# Tuning an antibody Fv against a VapC toxin

The target is a VapC family toxin from a type II toxin-antitoxin system of a Ktedonobacteraceae bacterium. The site is mostly helical and mixes charged side chains with hydrophobic patches.

Target sequence: MNNIVVVDTSVVVKWIVTVSDSDIARALLAEWTNKNVRMLAPTLLVYEAVNSLYKYIRAGQMPLEDAELGLRKVIFPLVTLDNSKEPSFSLRTIALASQFHLPATYDAHYLALAEREGCELWTADT

Starting Fv: VH: EVQLVQSGAEVKKPGSSVKVSCKASGYTITEDEMHWVRQAPGQSLEWIGYIYSEEGSTDYNQKFKNRATLTVDNPTNTAYMELSSLRSEDTAFYYCVNDDFLKYYWGQGTLVTVSS VL: DIQLTQSPSTLSASVGDRVTITCRASESARQSIPTLLTWFQQKPGKAPKLLMYALGIFLSGVPSRFSGSGSGTEFTLTISSLQPDDFATYYCQQERGYRYSFGQGTKVEVK

This is the structural model for those sequences.
Amino acid sequence: MNNIVVVDTSVVVKWIVTVSDSDIARALLAEWTNKNVRMLAPTLLVYEAVNSLYKYIRAGQMPLEDAELGLRKVIFPLVTLDNSKEPSFSLRTIALASQFHLPATYDAHYLALAEREGCELWTADT
Amino acid sequence: EVQLVQSGAEVKKPGSSVKVSCKASGYTITEDEMHWVRQAPGQSLEWIGYIYSEEGSTDYNQKFKNRATLTVDNPTNTAYMELSSLRSEDTAFYYCVNDDFLKYYWGQGTLVTVSS
Amino acid sequence: DIQLTQSPSTLSASVGDRVTITCRASESARQSIPTLLTWFQQKPGKAPKLLMYALGIFLSGVPSRFSGSGSGTEFTLTISSLQPDDFATYYCQQERGYRYSFGQGTKVEVK
């Protein structure tokens, strides 16, 4: 196994909330942590995760305190945020979004990061 | 390396108060939460409460809310637990616990004996 | 607050036995962080010692004979082949909204 994986918001939110596939996502987290696999994501993850948890709070499915606990004790400690400022990374993100005809660049940020690191991207979405 | 060193054993009379100290080294006490837990001899663990951040935000087990006071002293990096109106059932080992992700650090424990 | 109920309260076993300890949480469906269940080992006269972090993460240096599993409101700690050093009391603990809840303990003692 490589020592790095890229994770996206759909995976990390399932560590915190109990929905379909949460058991699978949590089993992967335990495996990666116990094997010292570094979980990497673009800084975009911060904004997407906060927004995703807020949707659960608005729906009355999660107390604010539990969202805060999940961010502080699970997501932020376990995920390494890539803070690359290189223009070539942004240009590659655009190129990937164009190549795959994506409606926006959000998913392409994760793809570009996985490509740069030569590692797998783990997502619970398509 | 985090270490939590607590004050020595105390013998108290019913109705009095006790203040247990917990001096931390290896981290800054106000940057994370500090919990207090007690254990009567031969009994299970019982959560008293926590103190968090520089503002000293606290929350307590309802059982102790009117008798326990948790504080921190930033200059000495020391946490305190004060328990008032002591009763014989308050005889226990009192522990400070630092709850940092993937790491739990326990003080060595302070025996408080309340003679009836 | 979450109530944690351990079973059994006392377990008599011999070296080499497989030992299983169960912790049941009172909170049910729709709670967001049931996976912050932690296991501690405690020997007489000593502070509790961390065995397993939330989400099934074991502390480095914990022997491989220890394993944890669980989902929803039921969690187990298993010792596959009990060793002399494993005779102790085991506690589960859960954190919800920064508040701790402890199980009543399971004492594993020599048969």

Nothing here is measured experimentally: the structures and binding effects are all computational predictions.

H: and L: mark the binder's heavy and light chains, numbered sequentially, and unprefixed residues belong to the target. Each round is compared with the parent sequence, meaning the best design so far.

## Round 1: H:Asp100Pro

H:Asp100, in CDR-H3, has no steady target contact. What this swap does, basically, is boost predicted binding.

The proline only grazes Lys73, but H:Asp32 gains a salt bridge to that lysine and H:Leu102 packs against it, while the light chain loses some packing. Proline may stiffen the loop in a useful shape. It joins the parent sequence.

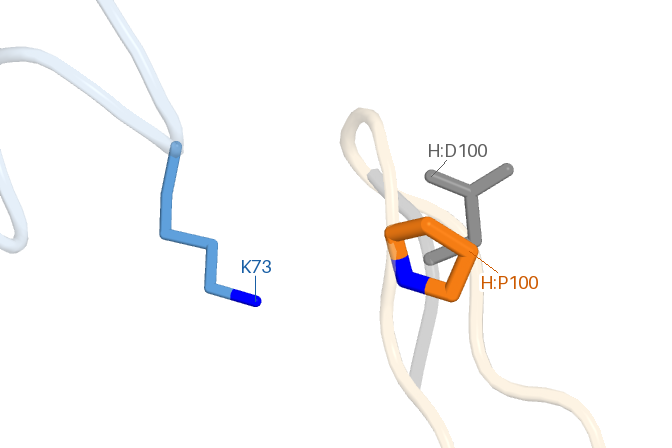
H:Asp100Pro near Lys73, with the old side chain gray, the new one orange and target residues blue. Here and below, any dashes link polar atoms that lie close in one sampled model; the discussion ignores those that don't recur across predictions.

## Round 2: H:Glu33Pro and L:Ser32Ile

H:Glu33, in CDR-H1, forms salt bridges with Arg72 and Lys73. L:Ser32, in CDR-L1, brushes Ile16, Gln61 and Met62. With both swapped, binding drops, per the model.

The complex has no reliable predicted arrangement, so there are no new contacts to read. Losing the acid is a plausible cause, but the two effects can't be separated. Neither swap stays.

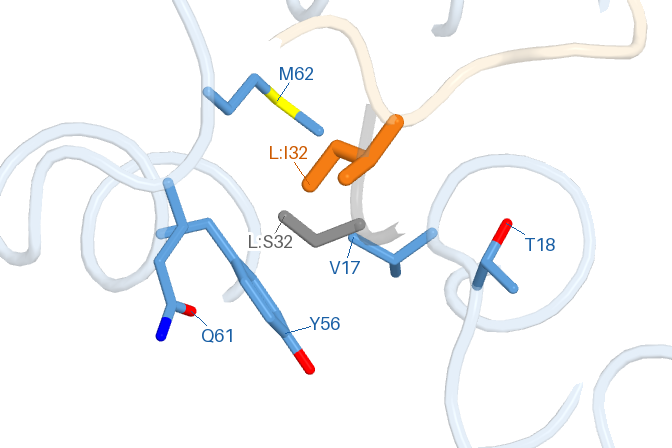
L:Ser32Ile with Val17, Thr18, Tyr56, Gln61 and Met62.

## Round 3: L:Ile33Thr

L:Ile33, in CDR-L1, lightly touches Ile16, Thr18 and Asp66. Grafting threonine onto the parent sequence improves its predicted grip.

L:Thr33 still just grazes Ile16 and Asp66, so the contacts don't explain the gain. A smaller, polar residue may sit more comfortably beside an aspartate. The swap carries forward.

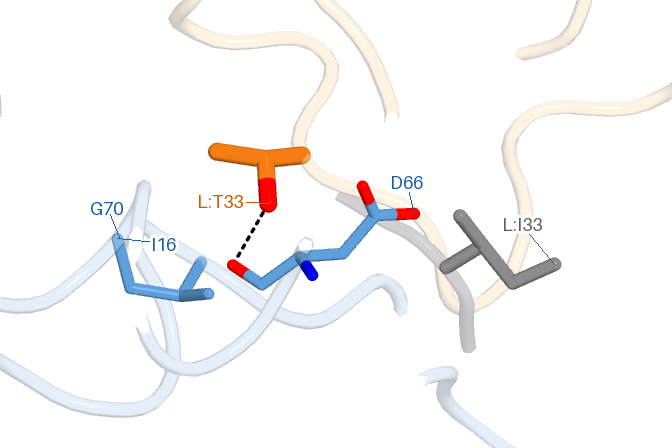
L:Ile33Thr with Ile16, Asp66 and Gly70, the old binder overlaid on the new pose.

## Round 4: H:Glu33Leu

H:Glu33 still pairs with Arg72 and Lys73. Leucine here gives a worse predicted binder.

It only skims Arg72, and neighboring H:Asp32 loses its bridge to Lys73. L:Glu95 picks up that lysine, apparently without making up the difference. Together with round 2, this suggests the position needs its negative charge. The glutamate stays.

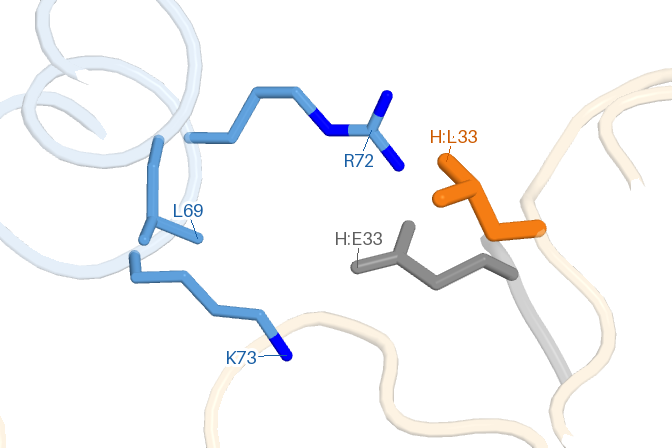
H:Glu33Leu with Leu69, Arg72 and Lys73.

## Round 5: H:Asp99Thr and H:Leu102Lys

In CDR-H3, H:Asp99 holds Lys73 by a salt bridge and a backbone hydrogen bond, and H:Leu102 packs on the same residue. The double swap has essentially no effect on predicted binding.

H:Thr99 keeps the backbone bond and replaces the bridge with a hydrogen bond, while H:Lys102 brushes Thr33 and Leu78. A neutral polar group may suffice at H:99, though the swaps could also offset each other. Neither is kept.

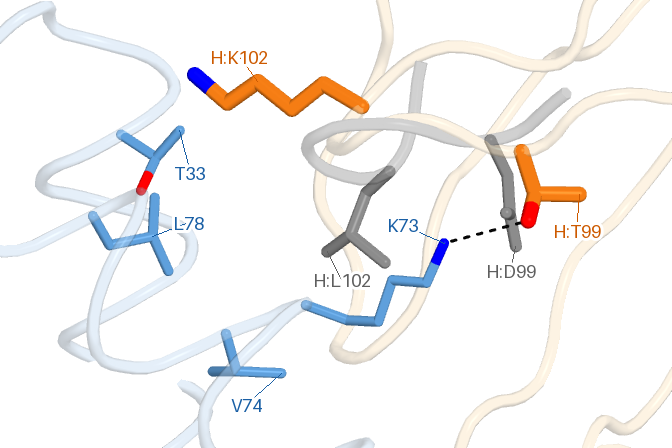
H:Asp99Thr and H:Leu102Lys with Thr33, Lys73, Val74 and Leu78.

## Round 6: L:Pro34Phe

L:Pro34, in CDR-L1, makes glancing contact with Ile16, Thr18 and Arg26. What phenylalanine does is reduce predicted binding.

The ring packs against Ile16, Asp66, Leu69 and Gly70, and L:Thr33 gains hydrogen bonds to Asp66. However, CDR-L3 loses those from L:Gly97 to Asp66 and from L:Tyr98 to Glu68. The added bulk probably disturbs the neighboring loop's fit. Proline stays.

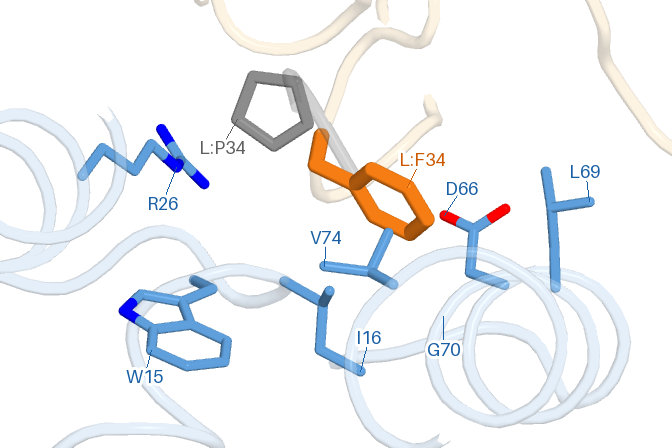
L:Pro34Phe with Trp15, Ile16, Arg26, Asp66, Leu69, Gly70 and Val74.

## Round 7: L:Phe58Arg

L:Phe58, in CDR-L2, makes a backbone hydrogen bond to Asn34. With arginine in its place, binding rises, per the model.

L:Arg58 keeps the bond and also packs on Asn34, while L:Ile57 gains packing on Ala30. A long, flexible side chain with a polar tip likely suits this polar spot better than a ring. This becomes the parent sequence.

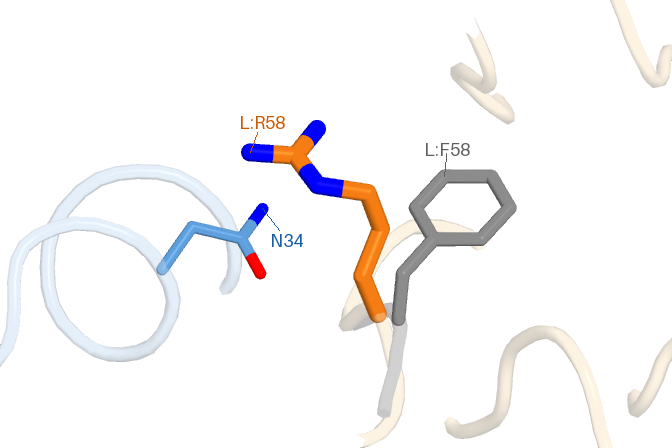
L:Phe58Arg beside Asn34.

## Round 8: L:Pro34Phe with L:Arg58 in place

L:Pro34 now packs on Arg26. Grafting phenylalanine onto this parent sequence greatly loosens its predicted grip.

The ring contacts Ile16, Gly70 and Val74, but L:Gly56 loses its backbone hydrogen bond to Asn34, and H:Asp32 and H:Leu102 let go of Lys73. Again, local packing seems to cost contacts elsewhere. The swap is dropped.

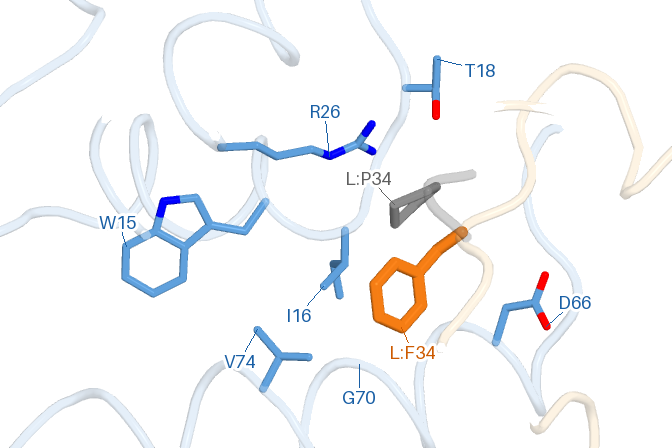
L:Pro34Phe with Trp15, Ile16, Thr18, Arg26, Asp66, Gly70 and Val74.

## Round 9: H:Asp32Tyr

H:Asp32, in CDR-H1, bridges to both Arg72 and Lys73. Tyrosine makes for a worse predicted binder.

It merely brushes Arg72, and H:Asp99 loses its backbone bond to Lys73. As in round 4, L:Glu95 pairs with the lysine, yet this basic patch appears to want its CDR-H1 acids. The aspartate stays.

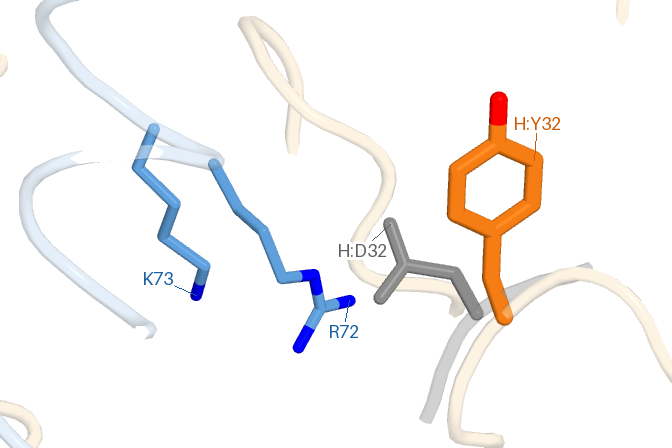
H:Asp32Tyr with Arg72 and Lys73.

## Round 10: L:Arg30Gln

L:Arg30, in CDR-L1, skims Gly60, Gln61 and Met62. The swap has no real effect on predicted binding.

Glutamine makes no steady contact, though L:Gln31 gains a backbone-to-backbone hydrogen bond with Thr18. The side chain at L:30 probably contributes little. The parent sequence stands.

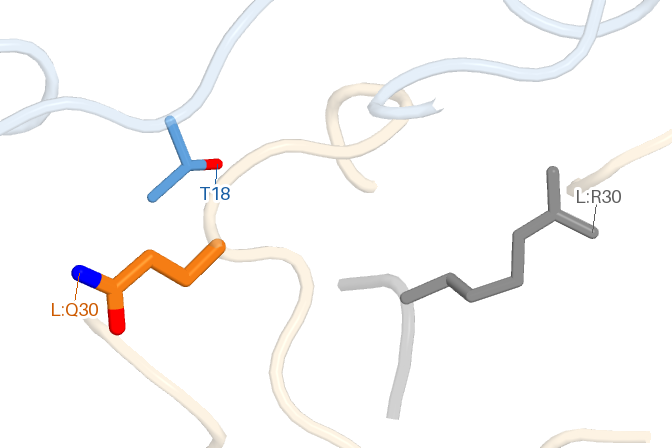
L:Arg30Gln near Thr18, the old binder overlaid on the new pose.

## Round 11: H:Ser53Pro

H:Ser53, in CDR-H2, has no lasting contact with the target. Proline basically leaves predicted binding as it was.

It doesn't engage the target either, and H:Leu102 loses packing on Leu78 at no evident cost. The position seems too far from the interface to matter much. The swap isn't kept.

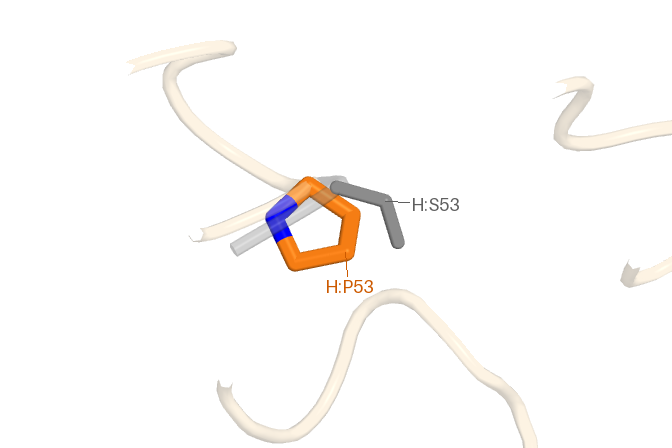
H:Ser53Pro, with no target residue close enough to draw.

## Round 12: L:Gly56Ala

L:Gly56, in CDR-L2, hydrogen-bonds to Asn34 through its backbone. With alanine there, binding drops, per the model.

L:Ala56 only grazes Ala30 and Asn34, and the bond is gone. On either side, L:Leu55 loses packing on Arg26 and L:Ile57 on Ala30. Even a methyl group may crowd the helix, or the loop may need glycine's backbone freedom. Glycine stays.

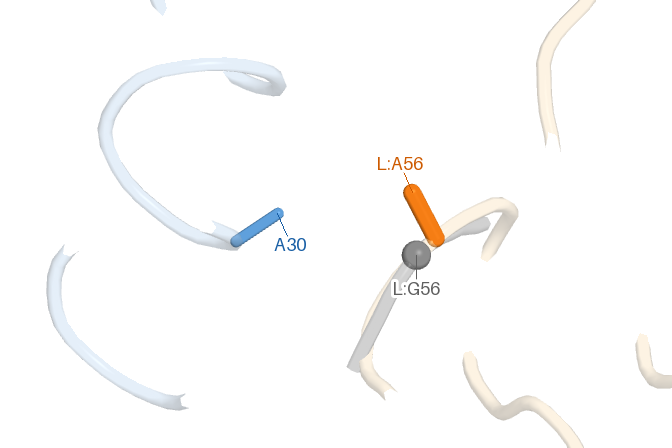
L:Gly56Ala beside Ala30.

## Round 13: L:Ser32Gly and L:Pro34Phe

L:Ser32 brushes Val17, Thr18, Gln61 and Met62, and L:Pro34 packs on Arg26. Grafting both swaps onto the parent sequence loosens its predicted grip.

The binder shifts, with L:Gly32 grazing Asp66 and the ring packing on Ile16, Leu69, Gly70 and Val74. L:Gly56 and H:Asp99 lose their backbone bonds, and H:Glu55 lands near the like-charged Glu68. Glycine may soften the penalty of round 8, but it doesn't remove it. Both are dropped.

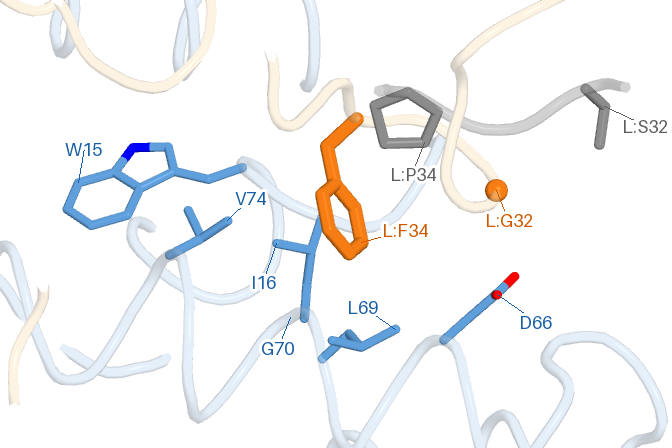
L:Ser32Gly and L:Pro34Phe with Trp15, Ile16, Asp66, Leu69, Gly70 and Val74, the old binder overlaid on the new pose.

## Round 14: H:Asp32Tyr and L:Ser32Gly

H:Asp32 pairs with Arg72 and Lys73, while L:Ser32 lightly touches Val17, Thr18, Gln61 and Met62. Swapping both gives a much worse predicted binder.

Tyrosine again only skims Arg72, and glycine's contacts remain slight. The backbone bonds from H:Asp99 to Lys73 and L:Gly56 to Asn34 disappear. The drop exceeds that of round 9, so glycine seems to add harm here, perhaps by loosening CDR-L1. Neither stays.

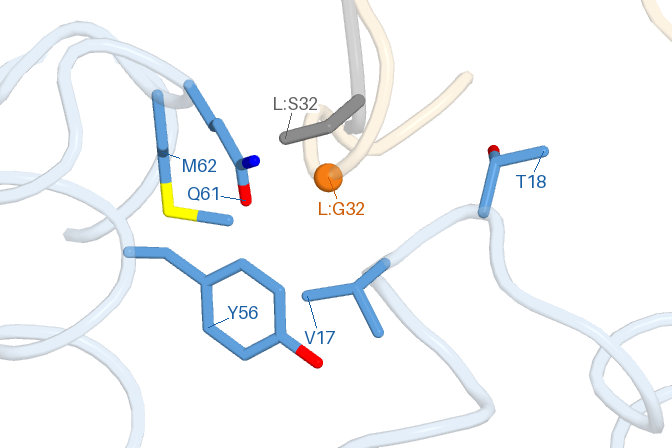
L:Ser32Gly with Val17, Thr18, Tyr56, Gln61 and Met62.

## Round 15: H:Phe101Ala and L:Leu55Glu

H:Phe101, in CDR-H3, by now only grazes Pro77, and L:Leu55, in CDR-L2, packs on Arg26. Together, the swaps improve predicted binding.

H:Ala101 packs on Pro77, and L:Glu55 keeps the Arg26 packing while adding a salt bridge. Framework residue L:Tyr53 gains a hydrogen bond to the Lys73 backbone, though H:Asp32 and H:Leu102 lose their hold on that lysine. Charge pairing and a snugger fit are both plausible reasons, but neither swap is tested alone. Both carry forward.

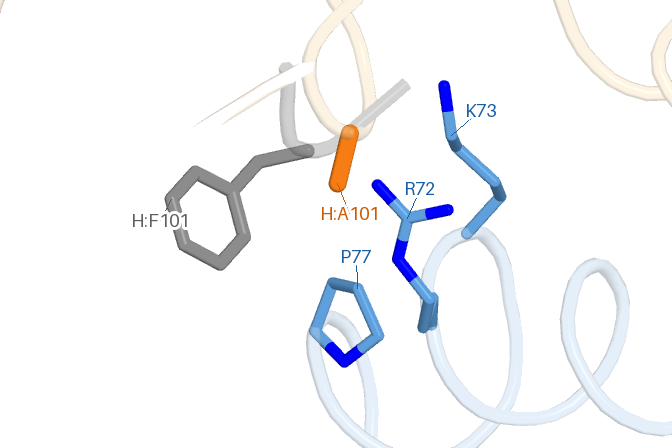
H:Phe101Ala with Arg72, Lys73 and Pro77.

## The resulting design

The best design combines H:Asp100Pro, H:Phe101Ala, L:Ile33Thr, L:Leu55Glu and L:Phe58Arg. It is predicted to bind far better than the starting Fv, with a confidently modelled interface.

Final Fv: VH: EVQLVQSGAEVKKPGSSVKVSCKASGYTITEDEMHWVRQAPGQSLEWIGYIYSEEGSTDYNQKFKNRATLTVDNPTNTAYMELSSLRSEDTAFYYCVNDPALKYYWGQGTLVTVSS VL: DIQLTQSPSTLSASVGDRVTITCRASESARQSTPTLLTWFQQKPGKAPKLLMYAEGIRLSGVPSRFSGSGSGTEFTLTISSLQPDDFATYYCQQERGYRYSFGQGTKVEVK

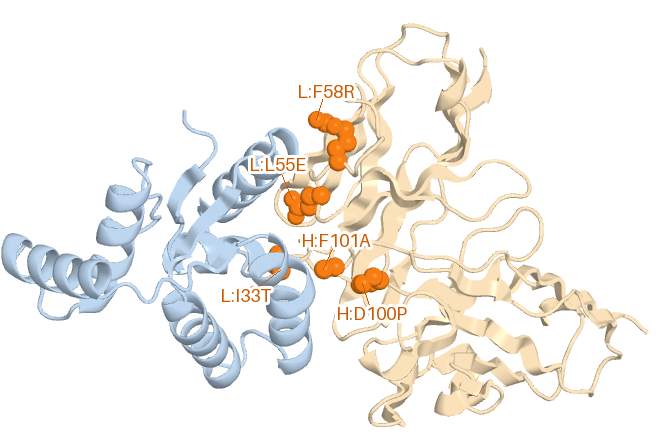
The final complex, target pale blue and binder pale orange, with side chains that differ from the start as orange spheres.

## What this target wants

The predictions favor acids at H:32 and H:33, facing Arg72 and Lys73, with a polar residue at H:99 also holding Lys73. Further along CDR-H3, they favor proline at H:100 and accept alanine at H:101 against Pro77.

Along the helix from Arg26 to Asn34, the favored CDR-L2 has glutamate at L:55 (tested only with H:Ala101), glycine at L:56, a hydrophobic L:Ile57 and arginine at L:58. CDR-L1 does best with a small, polar threonine at L:33, which ends up hydrogen-bonded to Arg26, and proline at L:34. In CDR-L3, L:Gly97 and L:Tyr98 supply hydrogen bonds to Asp66, Glu68 and Arg72, although neither is varied.

The predictions argue against replacing the CDR-H1 acids with uncharged residues, adding a side chain at L:56, or putting phenylalanine at L:34, where extra packing repeatedly comes at the expense of hydrogen bonds elsewhere.